# Side-chain requirements of a minibinder against TusB

The target is the sulfurtransferase complex subunit TusB from a Methylococcales bacterium.

Target sequence: MLHIIAQSPIDSAIFQRIGAGDDVLFLDKAVLNLLEKGLLSEVLRSLLVEYQFFALADDLDVRGISSSELLQGITVITYSDFVNLTVKNSLIQTWS

Starting binder, 72 residues: QNISEEEFDEMFRMKKKFKKEDIPQAILYYARMMKEIADKRGLSVTHTAKPNYETGELEMIPNFTPKPKENN

The predicted pose of the binder on its target:
Amino acid sequence: MLHIIAQSPIDSAIFQRIGAGDDVLFLDKAVLNLLEKGLLSEVLRSLLVEYQFFALADDLDVRGISSSELLQGITVITYSDFVNLTVKNSLIQTWS
Amino acid sequence: QNISEEEFDEMFRMKKKFKKEDIPQAILYYARMMKEIADKRGLSVTHTAKPNYETGELEMIPNFTPKPKENN
């Protein structure tokens, strides 16, 4: 399953719904949650052990965020990569 | 109006055909529209999105739930 998180702050209920093998993509202002110095950094760091977390490059760029400011293990992707995630995952859940 | 949560979800269920390249953006656009509706009613919303890249059909199934208090 692909989880798309497009809001900030994150609804904490998502942390209980991510399953093994799921992909998690942060878009729009939700990319702010992925900052290494962010309030949720320890929770997200623990989740990165089990899950693939992605951030859309364009949403980082418009906010002036470099990849070096993100939690270690975040994969920065293009829009083309996002398209591939929607093809790969037959079920998609959005959180807005 | 006294509409159950299940009836409200069904009112905003979407199933529509798109060009295949437009499906990812359609997912984001529809989710944003439903968030605006949910915000006006003090609700949270999530979606189950079911894209069919063979036919170009996208189904968006909302789930509106009560919002916890977010204000001070």
């Amino acid at each position: 399953m692909l989880h798309i998180i497009a809001q900030s702050p994150i609804d904490s209920a998502i942390f209980q719904r991510i399953g093994a093998g799921d992909d998690v993509l942060f878009l729009d202002k939700a990319v702010l949650n992925l900052l290494e110095k962010g309030l949720l950094s320890e929770v997200l760091r623990s989740l990165l052990v089990e899950y693939q977390f992605f951030a859309l490059a364009d949403d980082l760029d418009v906010r002036g965020i470099s990849s070096s400011e993100l939690l270690q293990g975040i994969t920065v992707i293009t829009y083309s990569d996002f398209v591939n995630l929607t093809v790969k995952n037959s079920l998609i859940q959005t959180w807005s | 109006q006294n509409i159950s949560e299940e009836e409200f979800d069904e009112m905003f269920r979407m199933k529509k055909k798109f060009k295949k390249e437009d499906i990812p953006q359609a997912i984001l656009y529809y989710a944003r529209m439903m968030k605006e509706i949910a915000d006006k009613r003090g609700l949270s919303v999530t979606h189950t999105a079911k894209p069919n890249y063979e036919t170009g059909e996208l189904e968006m199934i909302p789930n509106f739930t009560p919002k916890p208090k977010e204000n001070n």

All structures are modelled, and every effect on binding is computed from a prediction of the interface rather than measured.

## The binder's second helix and second strand

L28E/P51V is predicted to impair binding severely. In the starting design, the binder's helical Leu28 lies against target Phe82, and its strand residue Pro51 against target Ile92. The variant has no reliable bound structure. A carboxylate beside an aromatic ring is plausibly costly, but the valine may also contribute. The starting design remains the incumbent, the best so far and the basis for the next variant.

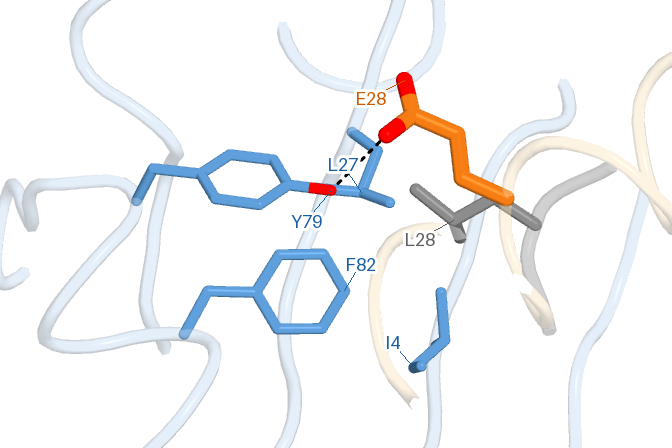
L28E near target Leu27, Tyr79 and Phe82, with the old side chain in gray, the new in orange and target residues in blue. Here and below, any dashes link polar atoms that lie close in one sampled model; some don't hold up in repeat predictions, and the text doesn't count them.

For P24A/R32N, the predicted effect is strongly negative. Both positions are in the binder's second helix, where Pro24 rests against target Phe82 and Val83 and Arg32 grazes target Asp28. Alanine trims a nonpolar contact, while asparagine removes a positive charge near an acidic residue. The variant cannot be placed with confidence, so neither change can be singled out, and the pair is dropped.

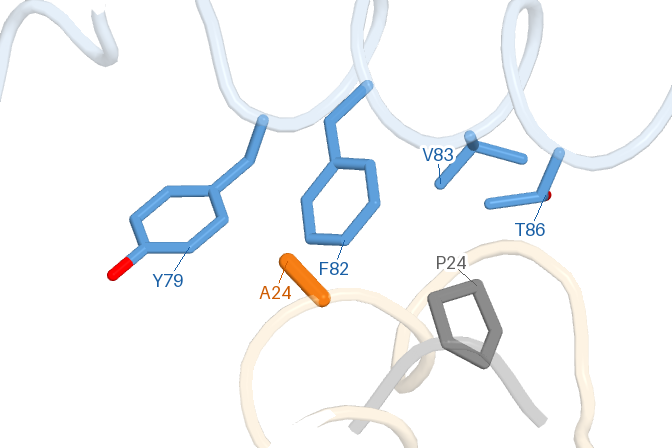
P24A with target Tyr79, Phe82, Val83 and Thr86.

A49M is predicted to impair binding greatly. The binder's Ala49 pairs with target Ile92 through backbone hydrogen bonding and also touches its side chain. With methionine, no dependable binding mode emerges. Paired backbones must sit close together, and a long side chain probably does not fit. Alanine stays.

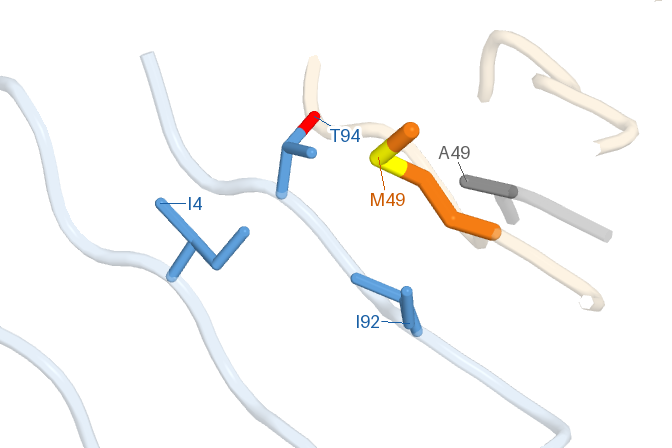
A49M overlaid on the incumbent's pose, near target Ile4, Ile92 and Thr94.

## Loops toward the binder's C-terminus

N63R/E70S has a negative predicted effect and is not kept. Neither loop position holds a steady contact with the target, before or after substitution. Elsewhere, backbone hydrogen bonds disappear between binder Gln25 and target Tyr79, and between binder His47 and target Thr94. The local contacts do not explain these distant losses.

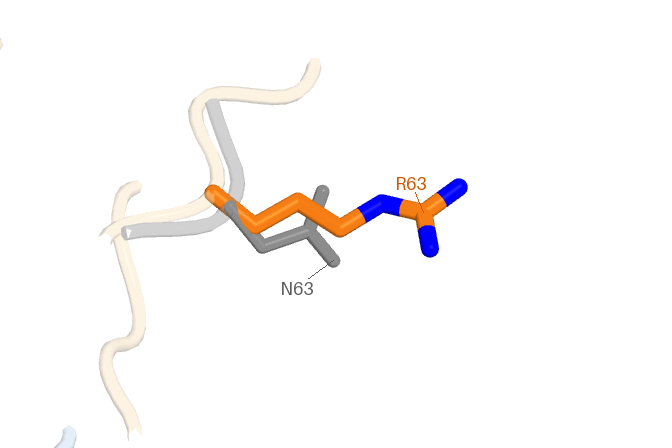
N63R, with no target residue near enough to be drawn.

## Contacts along the target's helix and C-terminal strand

Q25I/L28I is predicted to impair binding. In the incumbent's helix, Gln25 hydrogen-bonds to target Tyr79, partly through backbone, and Leu28 meets target Phe82. Isoleucine has no polar side-chain group to replace the glutamine's, and it branches closer to the backbone than leucine does. Either difference could matter. The variant's placement is uncertain, and it is set aside.

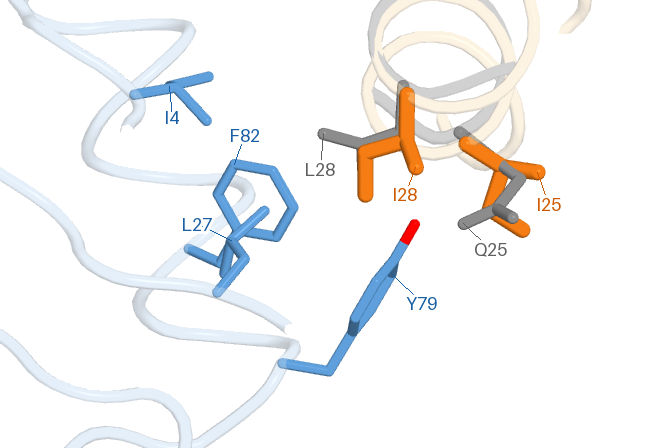
Q25I and L28I with target Ile4, Leu27, Tyr79 and Phe82.

The predicted effect of T48Y/A49V is large and negative. On the binder's strand, Thr48 touches target Leu91, and Ala49 pairs with target Ile92. The variant enlarges both side chains and yields no trustworthy complex. Crowding of the paired strands would fit the result with A49M, although the two substitutions cannot be separated. The incumbent stands.

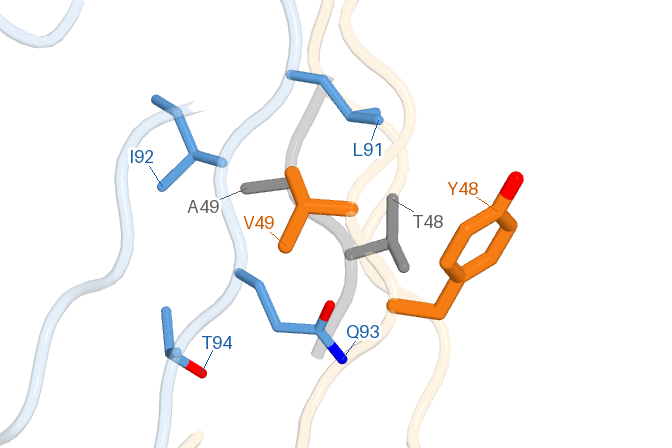
T48Y and A49V overlaid on the incumbent's pose, along target Leu91, Ile92, Gln93 and Thr94.

P24L is predicted to impair binding sharply. The binder's compact Pro24 sits against Phe82 and Val83 on the target's helix, and with leucine there the bound position is unresolved. Leucine is also nonpolar, which suggests that its greater reach is the problem. It is not adopted.

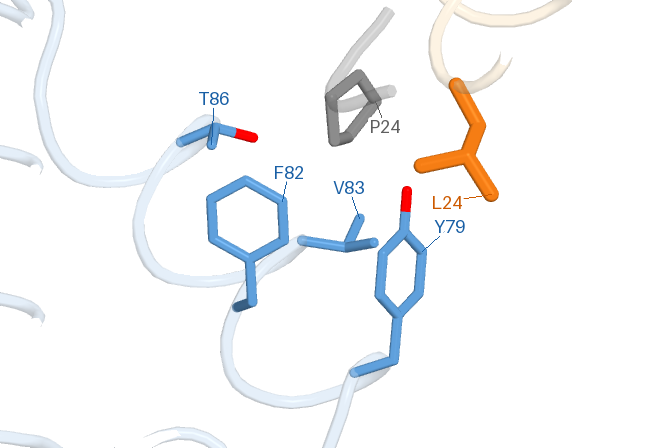
P24L overlaid on the incumbent's pose, beside target Tyr79, Phe82, Val83 and Thr86.

With I27M/A49V, the predicted effect is again strongly negative. The binder's helical Ile27 only brushes target Ile4 and Ile92, while Ala49 is closely paired with Ile92. The variant finds no convincing position and is discarded. Valine at 49 is shared with an earlier unfavorable pair, making it a suspect, but methionine's own effect is unknown.

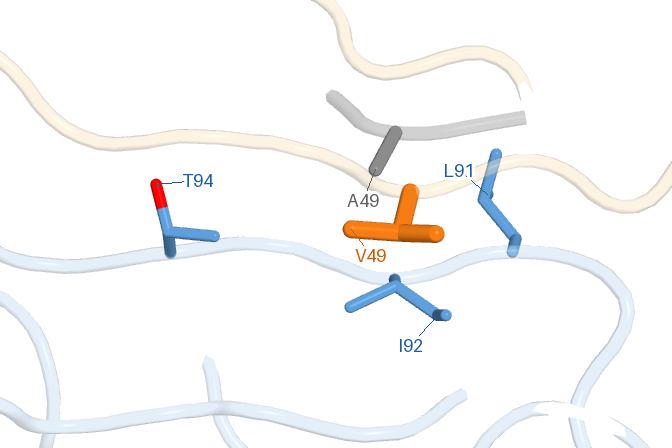
A49V overlaid on the incumbent's pose, near target Leu91, Ile92 and Thr94.

Y53F is predicted to impair binding substantially. From a binder loop, Tyr53 hydrogen-bonds to target Thr86 and lies against Thr86 and Val87. Phenylalanine keeps the ring and lacks only the hydroxyl, yet the complex is no longer modelled with confidence. This points to the hydrogen bond as an important anchor, and tyrosine is retained.

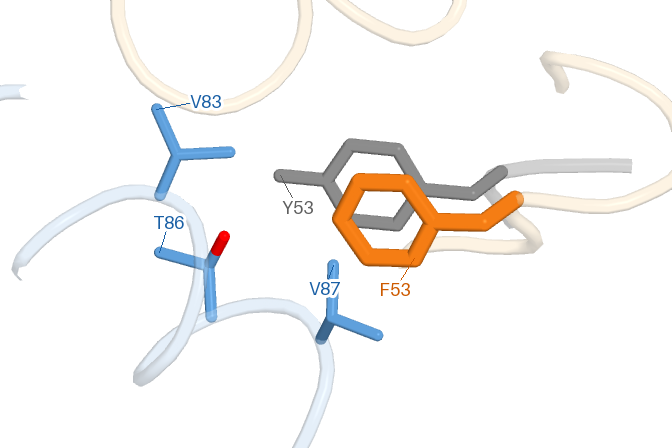
Y53F with target Val83, Thr86 and Val87.

L28E/A49V has a strongly negative predicted effect. It puts a charge where binder Leu28 meets target Phe82, and a branched side chain where binder Ala49 meets target Ile92. No reliable arrangement results. Both substitutions have appeared in other unfavorable pairs, so their shares remain unclear, and neither is carried forward.

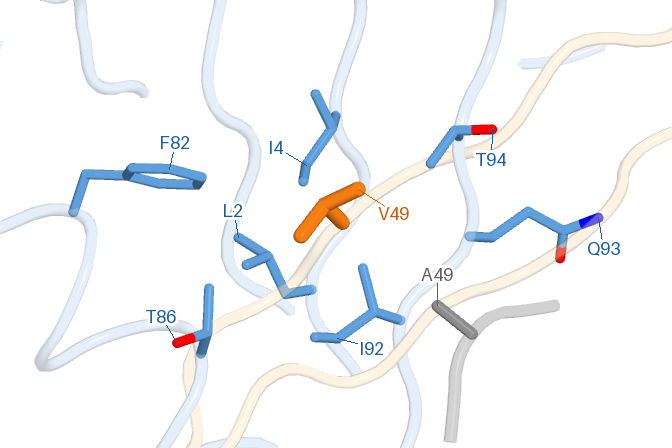
A49V overlaid on the incumbent's pose, among target residues including Ile4, Phe82, Ile92 and Thr94.

A31L/K35R is predicted to impair binding by a wide margin. Ala31 and Lys35, a turn apart on the binder's helix, touch target Thr94 and Ser96 respectively. Leucine adds considerable bulk, and arginine keeps the charge with a broader tip. Either might push the helix off the target's strand, but the variant's structure is too uncertain to show this. The incumbent is unchanged.

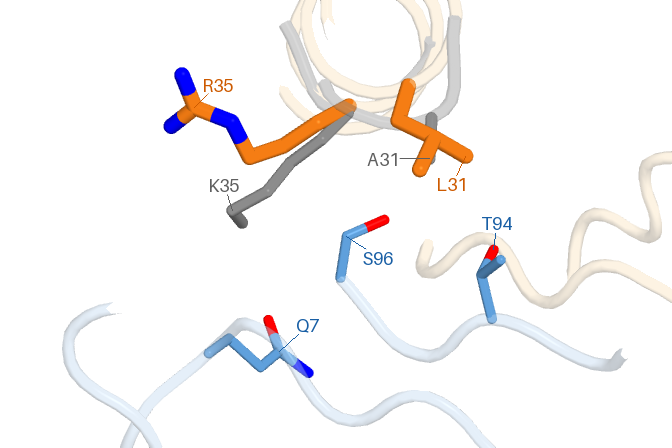
A31L and K35R overlaid on the incumbent's pose, near target Gln7, Thr94 and Ser96.

For I27M/Y53I, the predicted effect is heavily negative. Binder Ile27 has only glancing contact with target Ile4 and Ile92, whereas Tyr53 supplies a hydrogen bond to target Thr86 and a ring against Thr86 and Val87. The variant lacks a credible bound structure and is dropped. Losing the hydroxyl could be enough, as Y53F suggests, although I27M may contribute.

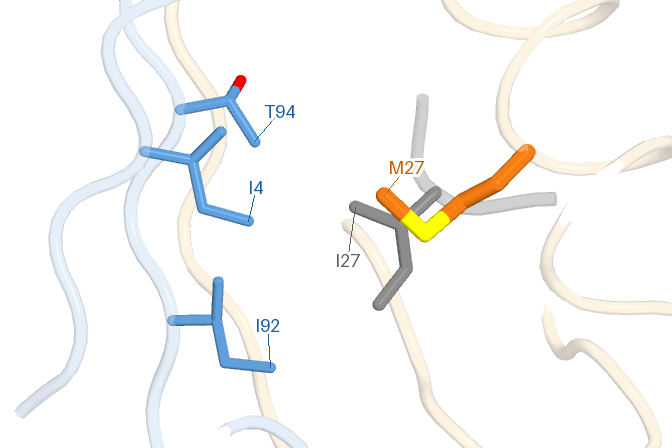
I27M overlaid on the incumbent's pose, near target Ile4, Ile92 and Thr94.

T46E is predicted to impair binding markedly. Thr46, on the binder's strand, rests against target Trp95, and with glutamate the binder has no well-supported placement. Threonine favors strand structure and offers the indole ring a small, partly nonpolar surface. A longer, charged side chain probably does both jobs less well. Threonine stays.

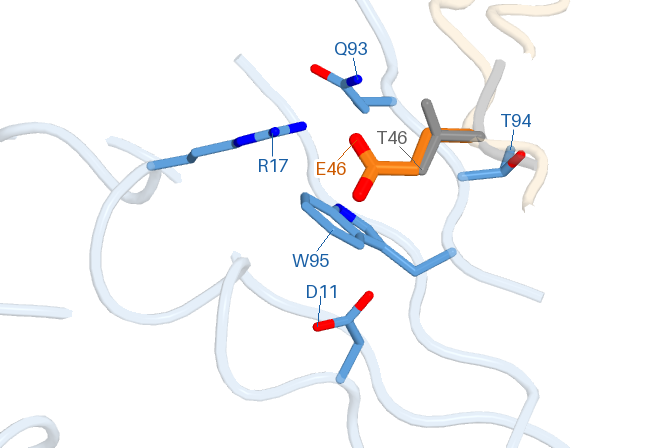
T46E overlaid on the incumbent's pose, near target Asp11, Arg17 and Trp95.

P24A/E70G is predicted to improve binding and becomes the incumbent. Binder Ala24 touches target Phe82 and Val83 just as proline did, and position 70 has no steady target contact as either glutamate or glycine. The contacts therefore do not explain the gain, and it cannot be assigned to one substitution. Because alanine is tolerated here, R32N becomes the likelier cause of the earlier P24A/R32N result.

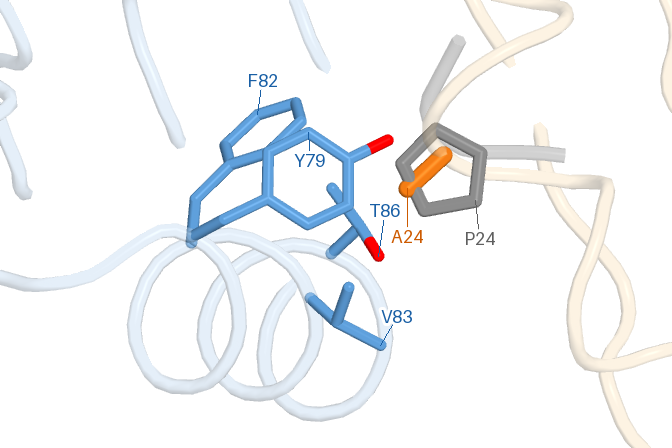
P24A beside target Tyr79, Phe82, Val83 and Thr86.

Repeated on this new incumbent, A49M has a large negative predicted effect. Binder Ala49 still pairs with and touches target Ile92, and methionine again leaves the complex unresolved. The same result in both backgrounds supports a tight limit on size at this position, and alanine is kept.

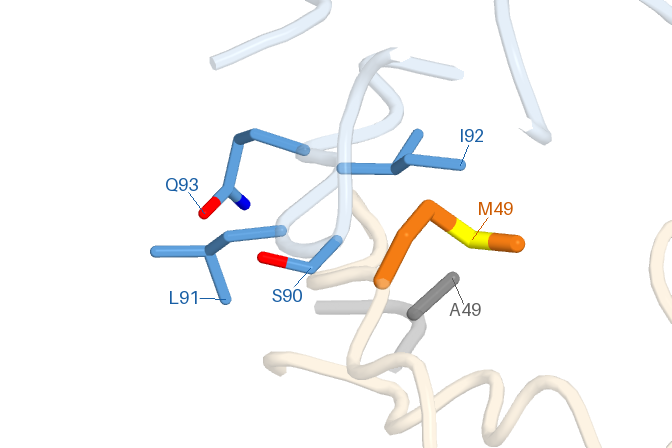
A49M overlaid on the incumbent's pose, along target Ser90, Leu91, Ile92 and Gln93.

## The binder's helix face from position 24 to 35

The predicted effect of A31T is positive, and it joins P24A/E70G in the incumbent. Binder Ala31 only skims target Thr94 and Ser96, whereas threonine sits against target Leu27 and Thr94. Along the helix, Ala24 and Gln25 gain nonpolar contact with target Tyr79, and Ile27 with target Phe82. On the strand, binder His47 and Thr48 lose hydrogen bonds to target Gln93, and His47 loses its packing against Thr94. Threonine appears to fill a small gap and seat the helix more closely. The leucine in A31L/K35R may have been too large for that gap.

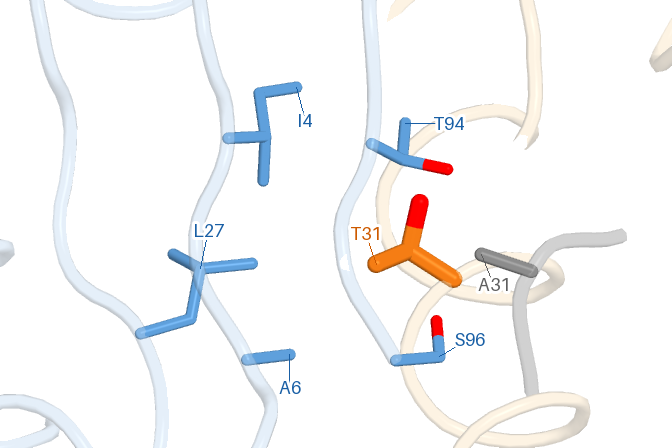
A31T with target Ile4, Ala6, Leu27, Thr94 and Ser96.

A24P, which restores the original residue, is predicted to impair binding greatly. Proline touches target Tyr79, Phe82 and Val83, as alanine does. The binder's strand gains a hydrogen bond from His47 to target Thr94, and contacts from Thr48 and Lys50 to target Leu91. Its helix, however, loses the contacts of Ile27 with target Phe82 and Leu28 with target Leu56, along with a salt bridge from Arg32 to target Asp59. The rigid ring may alter how the helix sits. This single substitution shows that alanine is favored in the present background, and it is retained.

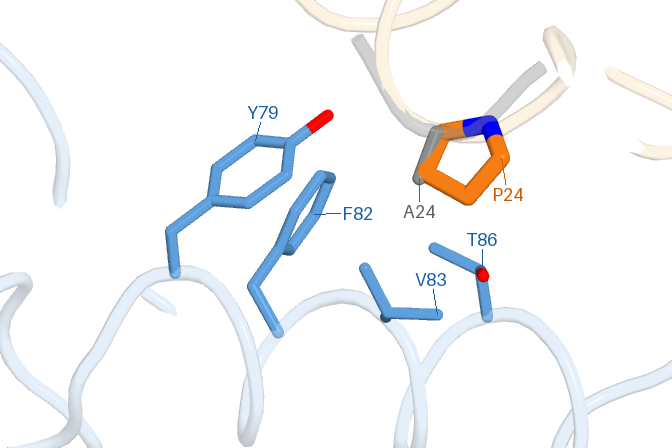
A24P with target Tyr79, Phe82, Val83 and Thr86.

K35F has a strongly negative predicted effect. Binder Lys35 lies against target Ala6 and Ser96, while phenylalanine keeps Ser96 but exchanges Ala6 for target Lys29. The binder's strand gains a backbone hydrogen bond from Val45 to target Ser96, and His47 gains hydrogen bonding and packing with target Thr94. On the helix, Gln25 loses its packing against target Tyr79, and Leu28 no longer reaches target Leu56. A rigid aromatic ring seems to suit this partly polar site less well than flexible lysine, which stays.

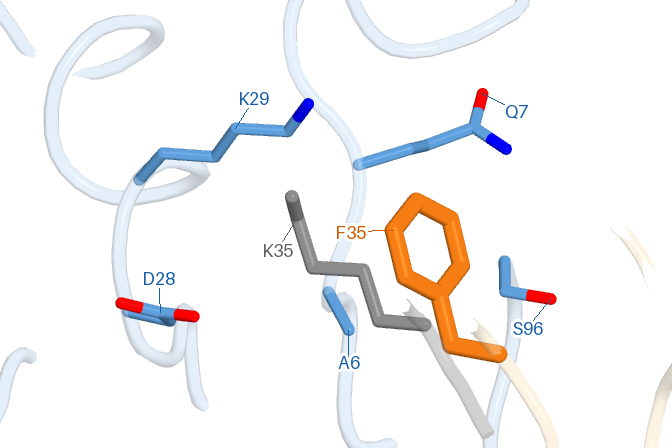
K35F with target Ala6, Gln7, Asp28, Lys29 and Ser96.

## The resulting interface

The best design carries P24A/A31T/E70G. It is predicted to bind far better than the starting design, and its interface is modelled with confidence.

Final sequence: QNISEEEFDEMFRMKKKFKKEDIAQAILYYTRMMKEIADKRGLSVTHTAKPNYETGELEMIPNFTPKPKGNN

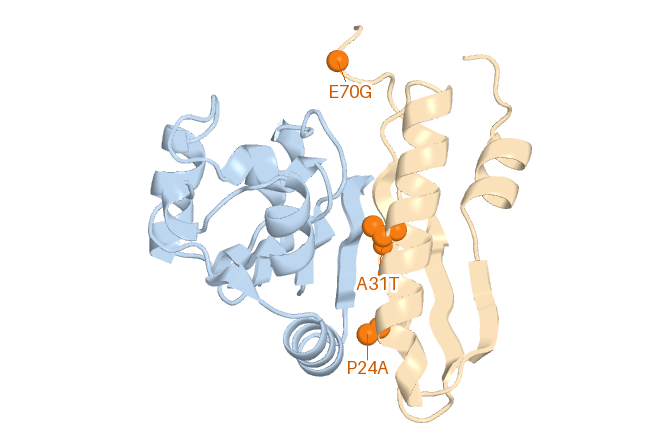
The final complex, with the target in pale blue, the binder in pale orange and side chains that differ from the start as orange spheres.

The predictions favor a binder helix seated closely across the target's Tyr79, Phe82 and Val83. Binder position 24 does best with alanine, ahead of proline or leucine. Position 31 suits the modest bulk of threonine against target Leu27 and Thr94. The favored design also keeps Gln25 at target Tyr79, nonpolar Ile27 and Leu28 around target Phe82, and Arg32 paired with target Asp59, although none of these is varied alone. At position 35, lysine is preferred to an aromatic ring.

They also favor a binder strand whose Val45, His47 and Ala49 pair through the backbone with target Ser96, Thr94 and Ile92. Position 49 should stay small, threonine is preferred to glutamate beside target Trp95, and Pro51 is kept against target Ile92. Beyond the strand, binder Tyr53 appears to need its hydroxyl for target Thr86.

The changes to avoid, on these predictions, are large side chains at binder positions 24 and 49, negative charge against the target's aromatic rings, and loss of the Tyr53 hydroxyl. Extra strand contacts do not appear to make up for a loosened helix.